Student: This site asks two unlike things of a binder. It offers an open strand edge, whose backbone wants hydrogen-bonding partners, and beside it a helix where greasy leucines surround a charged arginine. How does one small protein satisfy both? These are the sequences.
Target, the chemotaxis protein CheY from Pseudomonas fluorescens: MSKKSTRILIADEQHFSRLRIERWFNQLGYYRVAPVQNLEELLSLVEYGSEPIDLLVINAALGHGKLNLLDFCLDNRQLARVMIYDGQRAHLPVITGCAQQMVHVSHAVLPELPLIQRLMALVDPLRPSVGTVISVR
Starting binder: GPELVPLIITDRNGRVLAEAELEPEDSEPNSILEIRFLDDGTVRINAYPEDAPLDQPRTIIVPRLPPQ

Predicted complex (target, then binder):
């Protein structure tokens, strides 16, 4: 039931990338997923949105030349968790460290299902009655 | 060693707040780095290489660098 209430933003300039990532979240049972195509749209939703965002998945490329704006997003208490991936190449991104909480980073050009599944196990763990993580085959 | 990968964490102005060196497997595309600023003035980095169990991260703790 927590999966149905989890609000996820996907920030990437590429429409194809946003759709692919949303599809993976949908396969995991997360359906409150909204696309954001640029940093300005993201900042507007974070600053003026009436609802908190549980997870932001953002391509580091959106911050290129605008890293100070992304730092503002990471400082915002309406963002519970952030996952940054490197959509240009597999280099460790420079992380603006004004974040108050936990930030997750991946060097993936595009996060695929296994990576997203592992991320959600870290930030939104399932609680079966036995209380253990179930391996997926 | 030469196989270590630098991680640099900055503030909004580009001032370096912390530096760490990662093992190559911690910088692979499907690895997850979990970064948290702690109240004791350190930065904790938990690295989860692609096939690593989520209850066994490689933990790196570095100081937050002073403002200069």
């Amino acid at each position: 039931m927590s999966k149905k209430s989890t609000r996820i933003l996907i920030a990437d300039e590429q429409h194809f990338s946003r759709l692919r990532i949303e599809r993976w979240f949908n396969q995991l049972g997360y359906y409150r997923v909204a696309p954001v195509q640029n940093l300005e749209e993201l900042l507007s939703l974070v600053e003026y949105g009436s609802e908190p965002i549980d997870l932001l998945v953002i391509n580091a490329a959106l911050g290129h030349g605008k890293l100070n704006l992304l730092d503002f997003c990471l400082d915002n208490r309406q963002l519970a968790r952030v996952m940054i991936y490197d959509g240009q190449r597999a280099h460790l991104p420079v992380i603006t460290g004004c974040a108050q909480q936990m930030v997750h980073v991946s060097h993936a050009v595009l996060p695929e299902l296994p990576l997203i599944q592992r991320l959600m196990a870290l930030v939104d763990p399932l609680r079966p009655s036995v209380g253990t993580v179930i391996s997926v085959r | 060693g030469p196989e270590l990968v630098p991680l640099i964490i900055t503030d909004r102005n580009g001032r370096v707040l912390a530096e760490a060196e990662l093992e190559p497997e911690d910088s692979e595309p499907n690895s997850i780095l979990e970064i948290r600023f702690l109240d004791d003035g350190t930065v904790r980095i938990n690295a989860y290489p692609e096939d690593a169990p989520l209850d066994q991260p490689r933990t790196i703790i570095v100081p937050r660098l002073p403002p200069q």

Tutor: The starting binder lines its strand 3 up with the target's edge: Leu33 and Ile35 pair backbone to backbone with the target's Val105 and Val103. Between them, Ile32 reaches the target's helix at Leu115, Arg118, Leu119 and Leu122. Structures and binding outcomes here are all computed; nothing has been measured in a laboratory.

Student: The first design carries Pro49Lys and Ala52Phe. Both old residues sit in a loop and hydrogen-bond through their backbones to the target's Arg118. Is the pair predicted to favour binding or disfavour it?

Tutor: It disfavours it, by a large predicted margin, so the starting binder remains the reference. The model settles on no reliable pose, leaving no new contacts to read. Losing proline's stiff ring may contribute, but the two replacements aren't separated.

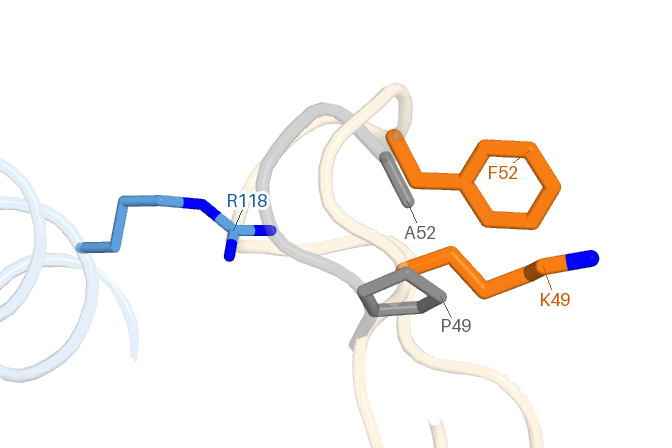
Binder replacements Ala52Phe and Pro49Lys near the target's Arg118, laid onto the earlier pose, with old side chains gray, new ones orange and target residues blue. Here and below, any dashes link polar atoms that lie close in one sampled model; only those that persist from model to model count as bonds in the text.

Student: Next come Leu7Tyr, Pro29Ile and Glu50Ala. Leu7, in strand 1, only grazes the target's Leu92. Pro29, in a loop, rests against Ala108 and makes backbone hydrogen bonds to Ser106 and Ala108. Glu50 has a backbone hydrogen bond to Arg118. Is it true that these changes would leave predicted binding unaffected?

Tutor: No, predicted binding drops sharply, and the reference stays. Again the modelled pose can't be trusted. Pro29 has the most contacts to lose, but with three changes made together, the blame can't be assigned.

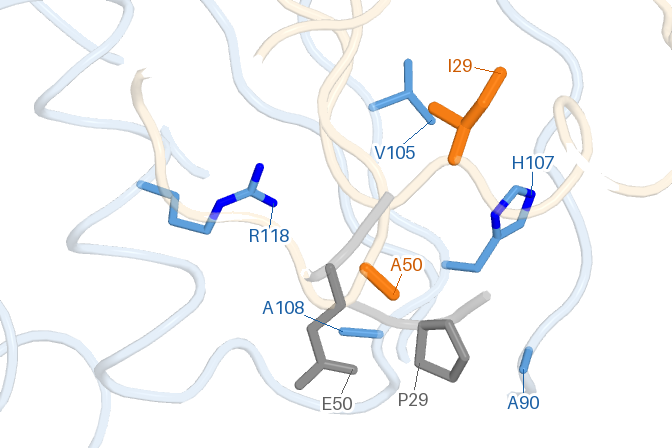
Binder replacements Pro29Ile and Glu50Ala, laid onto the earlier pose, with the target's Ala90, Val105, His107, Ala108 and Arg118.

Student: Thr42Arg is a single replacement in strand 4, where the threonine has no steady contact with the target. Does it reduce the binder's predicted affinity?

Tutor: No, it raises it, and plainly. Arg42 is carried forward in the new reference. Yet the arginine finds no steady target contact either, and Tyr48's backbone hydrogen bond to Arg118 disappears from the model. The contacts don't explain this gain.

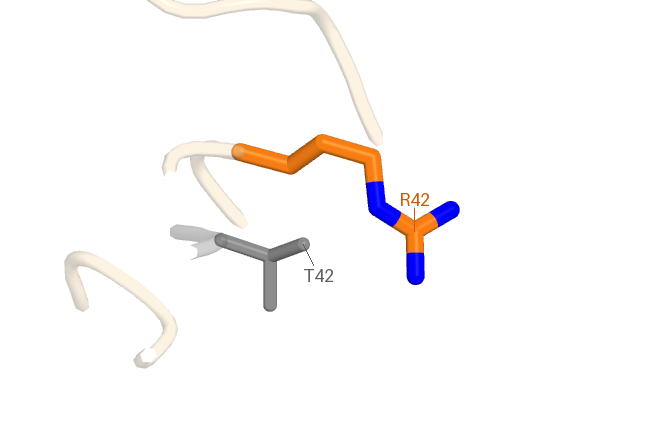
Binder replacement Thr42Arg, with no target residue close enough to be drawn.

Student: Arg64Leu changes a loop residue that just brushes the target's Thr96. Is it predicted to favour binding or disfavour it?

Tutor: It disfavours it, clearly though not drastically, so Arg64 stays. Leu64 has no steady contact. Elsewhere, Asp39 gains a hydrogen bond to the target's Gln100, while Leu54 no longer packs against Ala121. Giving up a charged, water-loving side chain may be part of the cost.

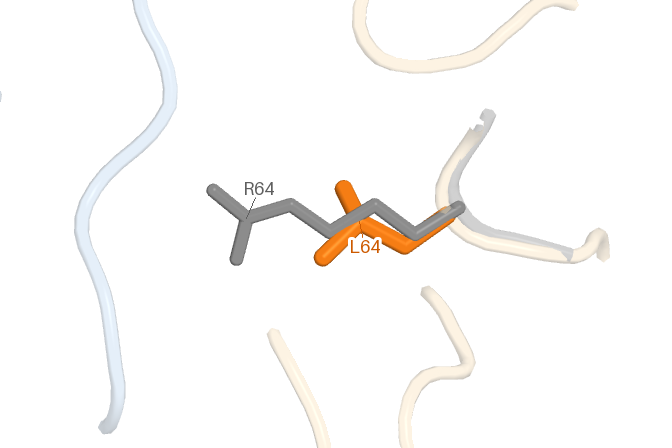
Binder replacement Arg64Leu, with the old binder laid onto the new pose and no target residue close enough to be drawn.

Student: Glu50 now makes only slight contact with Arg118. Would Glu50Asn, on its own, leave predicted binding unaffected?

Tutor: Yes, essentially unaffected, so the reference keeps Glu50. Asn50 has no steady contact, while Ile8 now packs on the target's His91. A likely reading is that so light a touch from Glu50 was worth little.

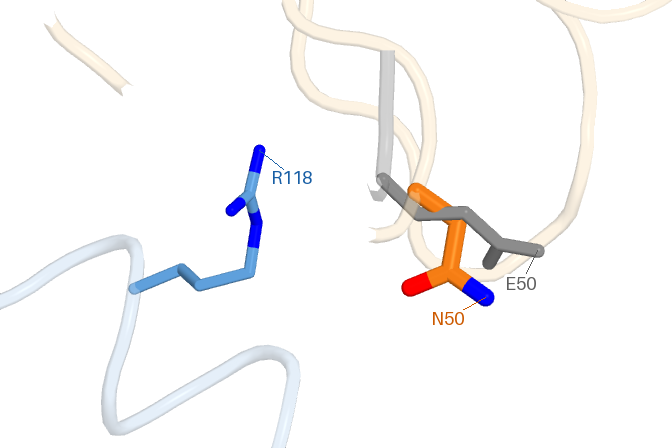
Binder replacement Glu50Asn near the target's Arg118.

Student: Ile32Gly strikes at the middle of strand 3, where the isoleucine packs on the target's His104, Leu115, Arg118, Leu119 and Leu122. Does it reduce predicted affinity?

Tutor: Yes, greatly, and the reference is unchanged. No dependable pose emerges. Glycine has no side chain to offer, so the greasy contact with those leucines is probably what goes missing.

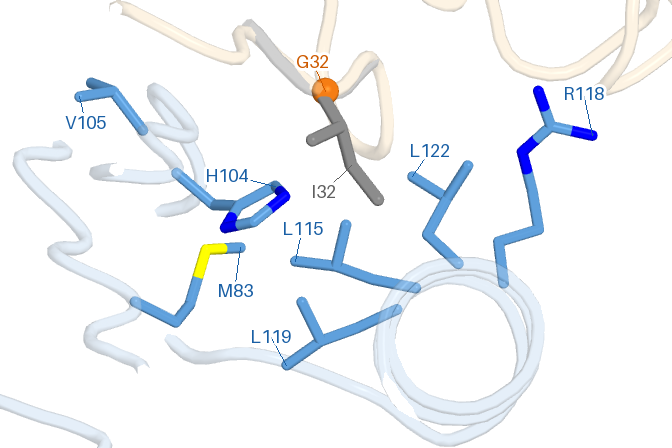
Binder replacement Ile32Gly, laid onto the earlier pose, with the target's Met83, His104, Val105, Leu115, Arg118, Leu119 and Leu122.

Student: The following design pairs Ser27Leu with Glu34Ser. Ser27, in a loop, grazes His107. Glu34, in strand 3, packs on Met102 and His104 and hydrogen-bonds to His104. Do they favour predicted binding or disfavour it?

Tutor: They favour it, plainly, and both join the reference. Leu27 now packs on His107, while Ser34 keeps Met102 and the His104 hydrogen bond. Nearby, Asn30 packs on Pro114 and Leu115 and its side chain hydrogen-bonds to Leu115's backbone. In exchange, Pro29 loses its contact with Ala108 and its hydrogen bond to Ser106, and Ile32 lets go of His104. Leucine's larger greasy surface may help, but the pair shares the credit.

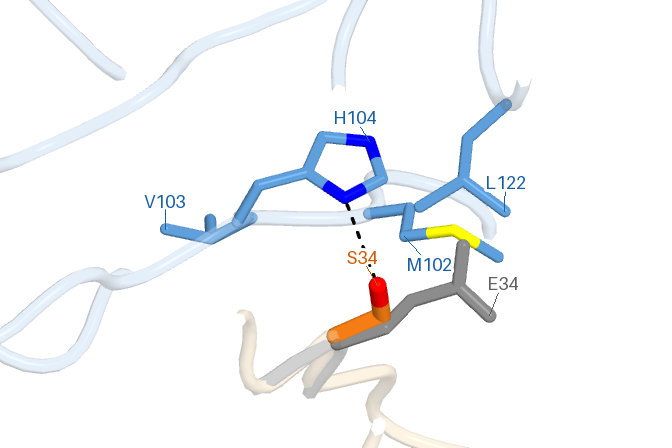
Binder replacement Glu34Ser near the target's Met102, Val103, His104 and Leu122.

Student: Now Leu27Asn, Tyr48Phe and Glu50Ile come together. Leu27 packs on His107, Tyr48 in strand 4 packs on Leu122 and has a backbone hydrogen bond to Arg118, and Glu50 barely meets Arg118. Would predicted binding be unaffected?

Tutor: No, it falls steeply, and all three are dropped. The model offers no believable pose. Asparagine would give up leucine's greasy surface at position 27, a possible cost, but nothing here isolates it.

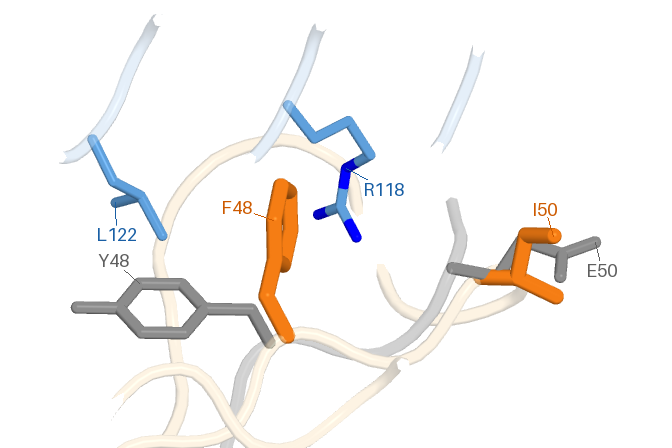
Binder replacements Tyr48Phe and Glu50Ile, laid onto the earlier pose, with the target's Arg118 and Leu122.

Student: Another trio is Thr10Arg, Leu33Ile and Phe37Tyr. Thr10, in strand 1, lightly touches Leu92, Pro93 and Val94. Leu33 pairs through its backbone with Val105, and Phe37, also in strand 3, packs on Val94. Does the trio reduce predicted affinity?

Tutor: No, it leaves it about as it was, so the reference doesn't change. Arg10 makes only faint contact with Val94 and Ile95, and Ile33 keeps the backbone pairing. Tyr37 shifts to Ile95, Thr96 and Gly97 and its side chain hydrogen-bonds to Thr96's backbone, while Arg12 stops packing on Asn68. Gains and losses may roughly cancel.

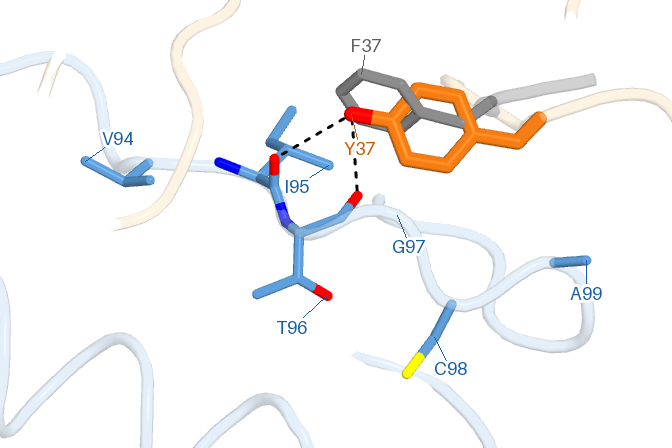
Binder replacement Phe37Tyr near the target's Val94, Ile95, Thr96, Gly97, Cys98 and Ala99.

Student: Pro49Leu and Leu54Val both alter loops facing the helix. Pro49 has its backbone hydrogen bond to Arg118, and Leu54 packs on Arg118, Ala121 and Leu122. Is predicted binding favoured or disfavoured?

Tutor: Disfavoured, by a wide margin, and neither is kept. Leu49 retains the backbone hydrogen bond. Val54 still packs on Ala121 and Leu122 but loses Arg118, perhaps because valine is shorter. Pro29 regains Ser106 and Ala108, but Asn30 loses its packing on Pro114 and Leu115 and its side-chain hydrogen bond. Which change matters more is unresolved.

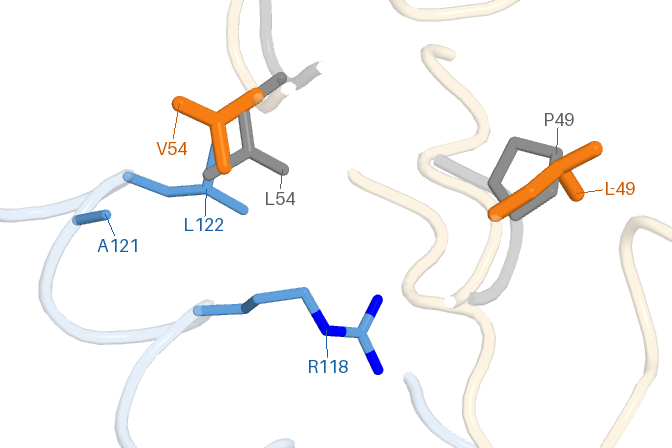
Binder replacements Leu54Val and Pro49Leu near the target's Arg118, Ala121 and Leu122.

Student: Leu27Tyr stands alone, replacing the leucine that packs on His107. Is predicted binding unaffected?

Tutor: No, it drops heavily, so Leu27 stays. There is no trustworthy pose to inspect. Tyrosine is bulkier and carries a polar hydroxyl, and either could make it a poor substitute, though the contacts can't confirm it.

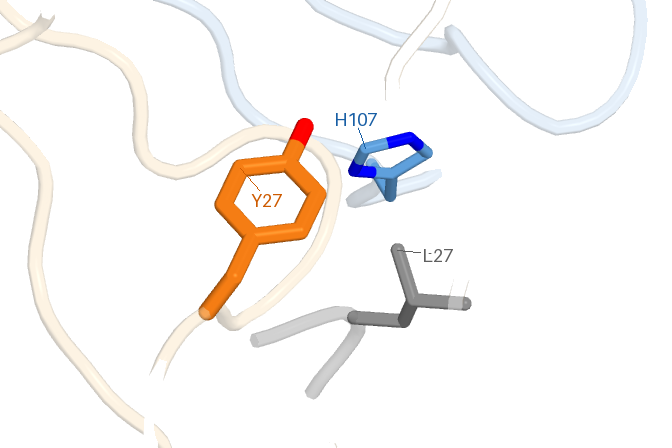
Binder replacement Leu27Tyr, laid onto the earlier pose, near the target's His107.

Student: Asn30Asp, Tyr48Phe and Leu54Asp follow. Asn30 packs on Pro114 and Leu115, with a side-chain hydrogen bond to Leu115's backbone and a backbone one to Arg118. Tyr48 packs on Leu122 and has its own backbone hydrogen bond to Arg118. Leu54 packs on Arg118, Ala121 and Leu122. Does the set reduce predicted affinity?

Tutor: Yes, severely, and the reference stands. Asp30 keeps only its backbone hydrogen bond, and Phe48 keeps both of its contacts. Asp54 forms a salt bridge with Arg118 but no longer packs on the helix. Pro29 recovers its contacts with Ser106 and Ala108, and Ala52 loses its hydrogen bond to Arg118. Trading greasy packing for one charge pair looks like a poor bargain, though three changes are mixed here.

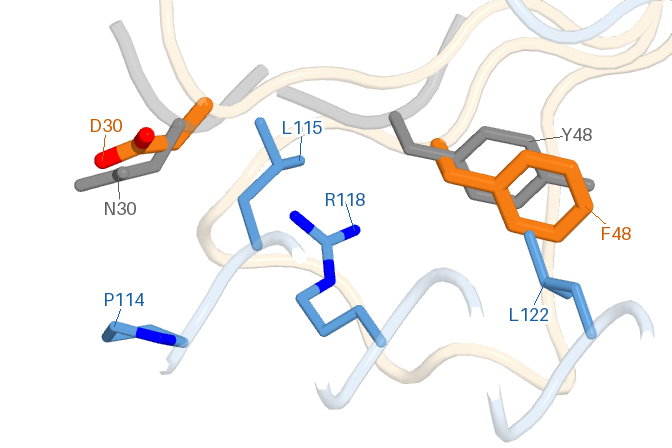
Binder replacements Asn30Asp and Tyr48Phe near the target's Pro114, Leu115, Arg118 and Leu122.

Student: Ile32Thr returns to the strand 3 isoleucine, which now packs on Leu115, Arg118, Leu119 and Leu122. Is this single replacement predicted to favour binding or disfavour it?

Tutor: It disfavours it strongly, so Ile32 remains. The pose is again unreliable. Threonine is close to isoleucine in shape but smaller and more polar, which probably suits the leucines badly.

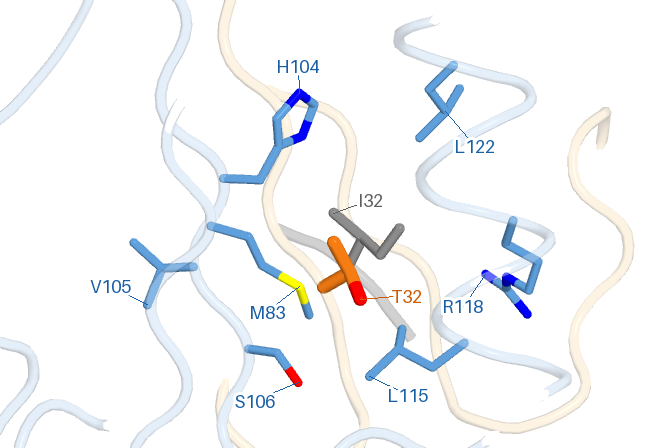
Binder replacement Ile32Thr near the target's Met83, His104, Val105, Ser106, Leu115, Arg118 and Leu122.

Student: Asn30Val, Glu50Asp and Arg64Tyr come as a group. Asn30 has the contacts we just described, Glu50 scarcely meets Arg118, and Arg64 has no steady contact. Is predicted binding left unaffected?

Tutor: No, it drops by a large amount, and none is adopted. No firm pose results. Valine can't make asparagine's side-chain hydrogen bond, a plausible loss, but the three are not tested apart.

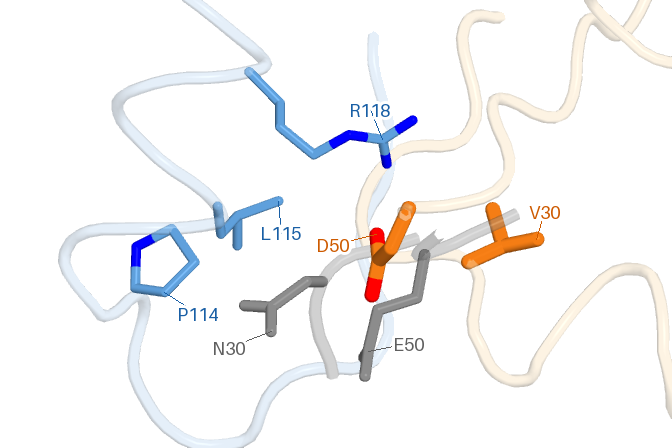
Binder replacements Asn30Val and Glu50Asp, laid onto the earlier pose, with the target's Pro114, Leu115 and Arg118.

Student: Leu17Val is paired with Asn30Asp. Leu17, in strand 2, packs on Val94, and Asn30 is as before. Does the pair reduce predicted affinity?

Tutor: No, it stays about level, and the reference is kept. Val17 still packs on Val94. Asp30 holds Pro114, Leu115 and the backbone hydrogen bond to Arg118, losing only the side-chain one. Thr10 gains backbone pairing with Leu92, and Pro29 a backbone hydrogen bond to Ser106, which may offset that loss.

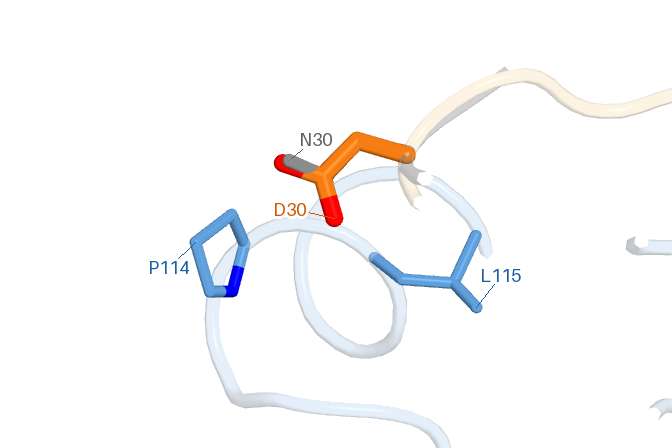
Binder replacement Asn30Asp near the target's Pro114 and Leu115.

Student: Ile9Met, Thr10Arg and Leu33Ile form the next set. Ile9, in strand 1, skims Val94, Thr10 lightly meets Leu92, Pro93 and Val94, and Leu33 pairs with Val105 through its backbone. Is predicted binding favoured or disfavoured?

Tutor: Favoured, plainly, and all three enter the reference. Met9 has no steady contact, Arg10 only brushes His91 and Val94, and Ile33 keeps its pairing. Phe37 now packs on Ile95. These modest shifts don't clearly account for the gain, and no single replacement can claim it.

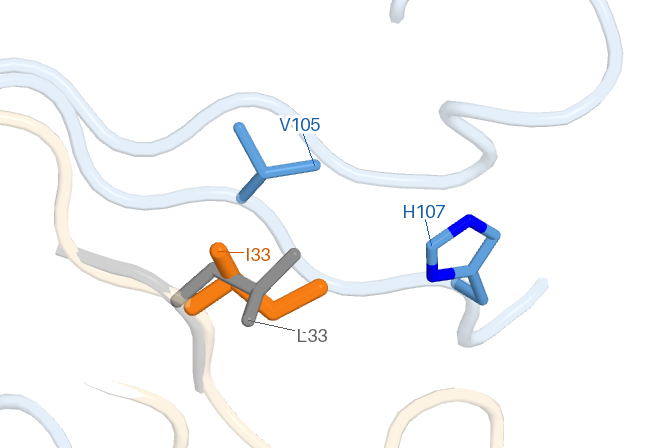
Binder replacement Leu33Ile near the target's Val105 and His107.

Student: Ala52Lys changes the loop alanine whose backbone hydrogen-bonds to Arg118. Would predicted binding be unaffected?

Tutor: Yes, essentially, so the reference keeps Ala52. Lys52 merely grazes Arg118 and the hydrogen bond is gone. That one bond seems to count for little by itself.

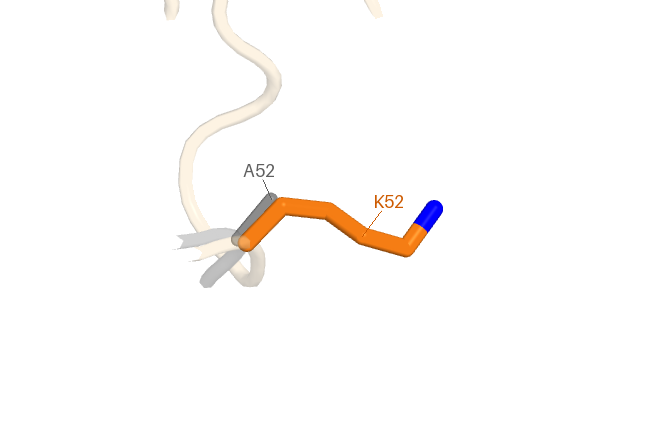
Binder replacement Ala52Lys, with no target residue close enough to be drawn.

Student: Which design comes out on top?

Tutor: The reference with Ile9Met, Thr10Arg, Ser27Leu, Leu33Ile, Glu34Ser and Thr42Arg, predicted to bind far better than the starting binder.
Final binder: GPELVPLIMRDRNGRVLAEAELEPEDLEPNSIISIRFLDDGRVRINAYPEDAPLDQPRTIIVPRLPPQ

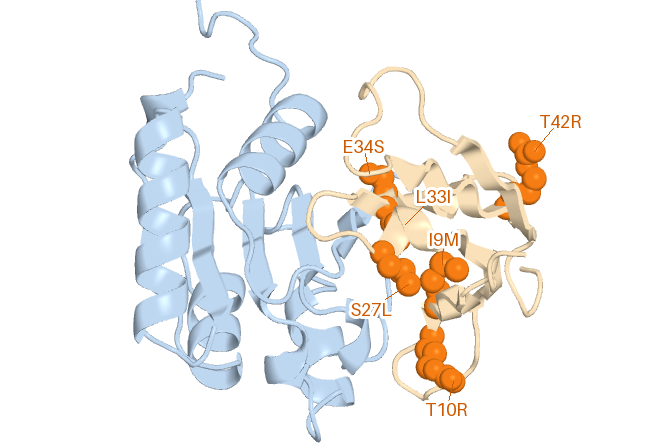
The whole final complex, target pale blue and binder pale orange, with the side chains that differ from the start as orange spheres.

Student: So what does this target want from a binder?

Tutor: The predictions favour a strand paired along Val103 to Val105, with a greasy, branched side chain at position 32 facing the helix leucines. Glycine and threonine each fail there alone. At 33, leucine and isoleucine both keep the backbone pairing. Position 27 favours leucine against His107 and disfavours tyrosine. Position 34 accepts a small polar serine beside Met102 and His104, though it arrived together with Leu27.

Around Arg118, keeping Pro49 and a greasy Leu54 looks prudent, since every design that changes them does badly, always in company. Asn30 suits Pro114 and Leu115; aspartate is tolerated in one pairing, while valine appears only in a failing group. Positions 50 and 52 are more forgiving: Asn50 and Lys52 are each neutral alone. Finally, Arg42 helps and Arg64 is worth keeping, although neither holds a steady contact, so contacts alone don't tell the whole story.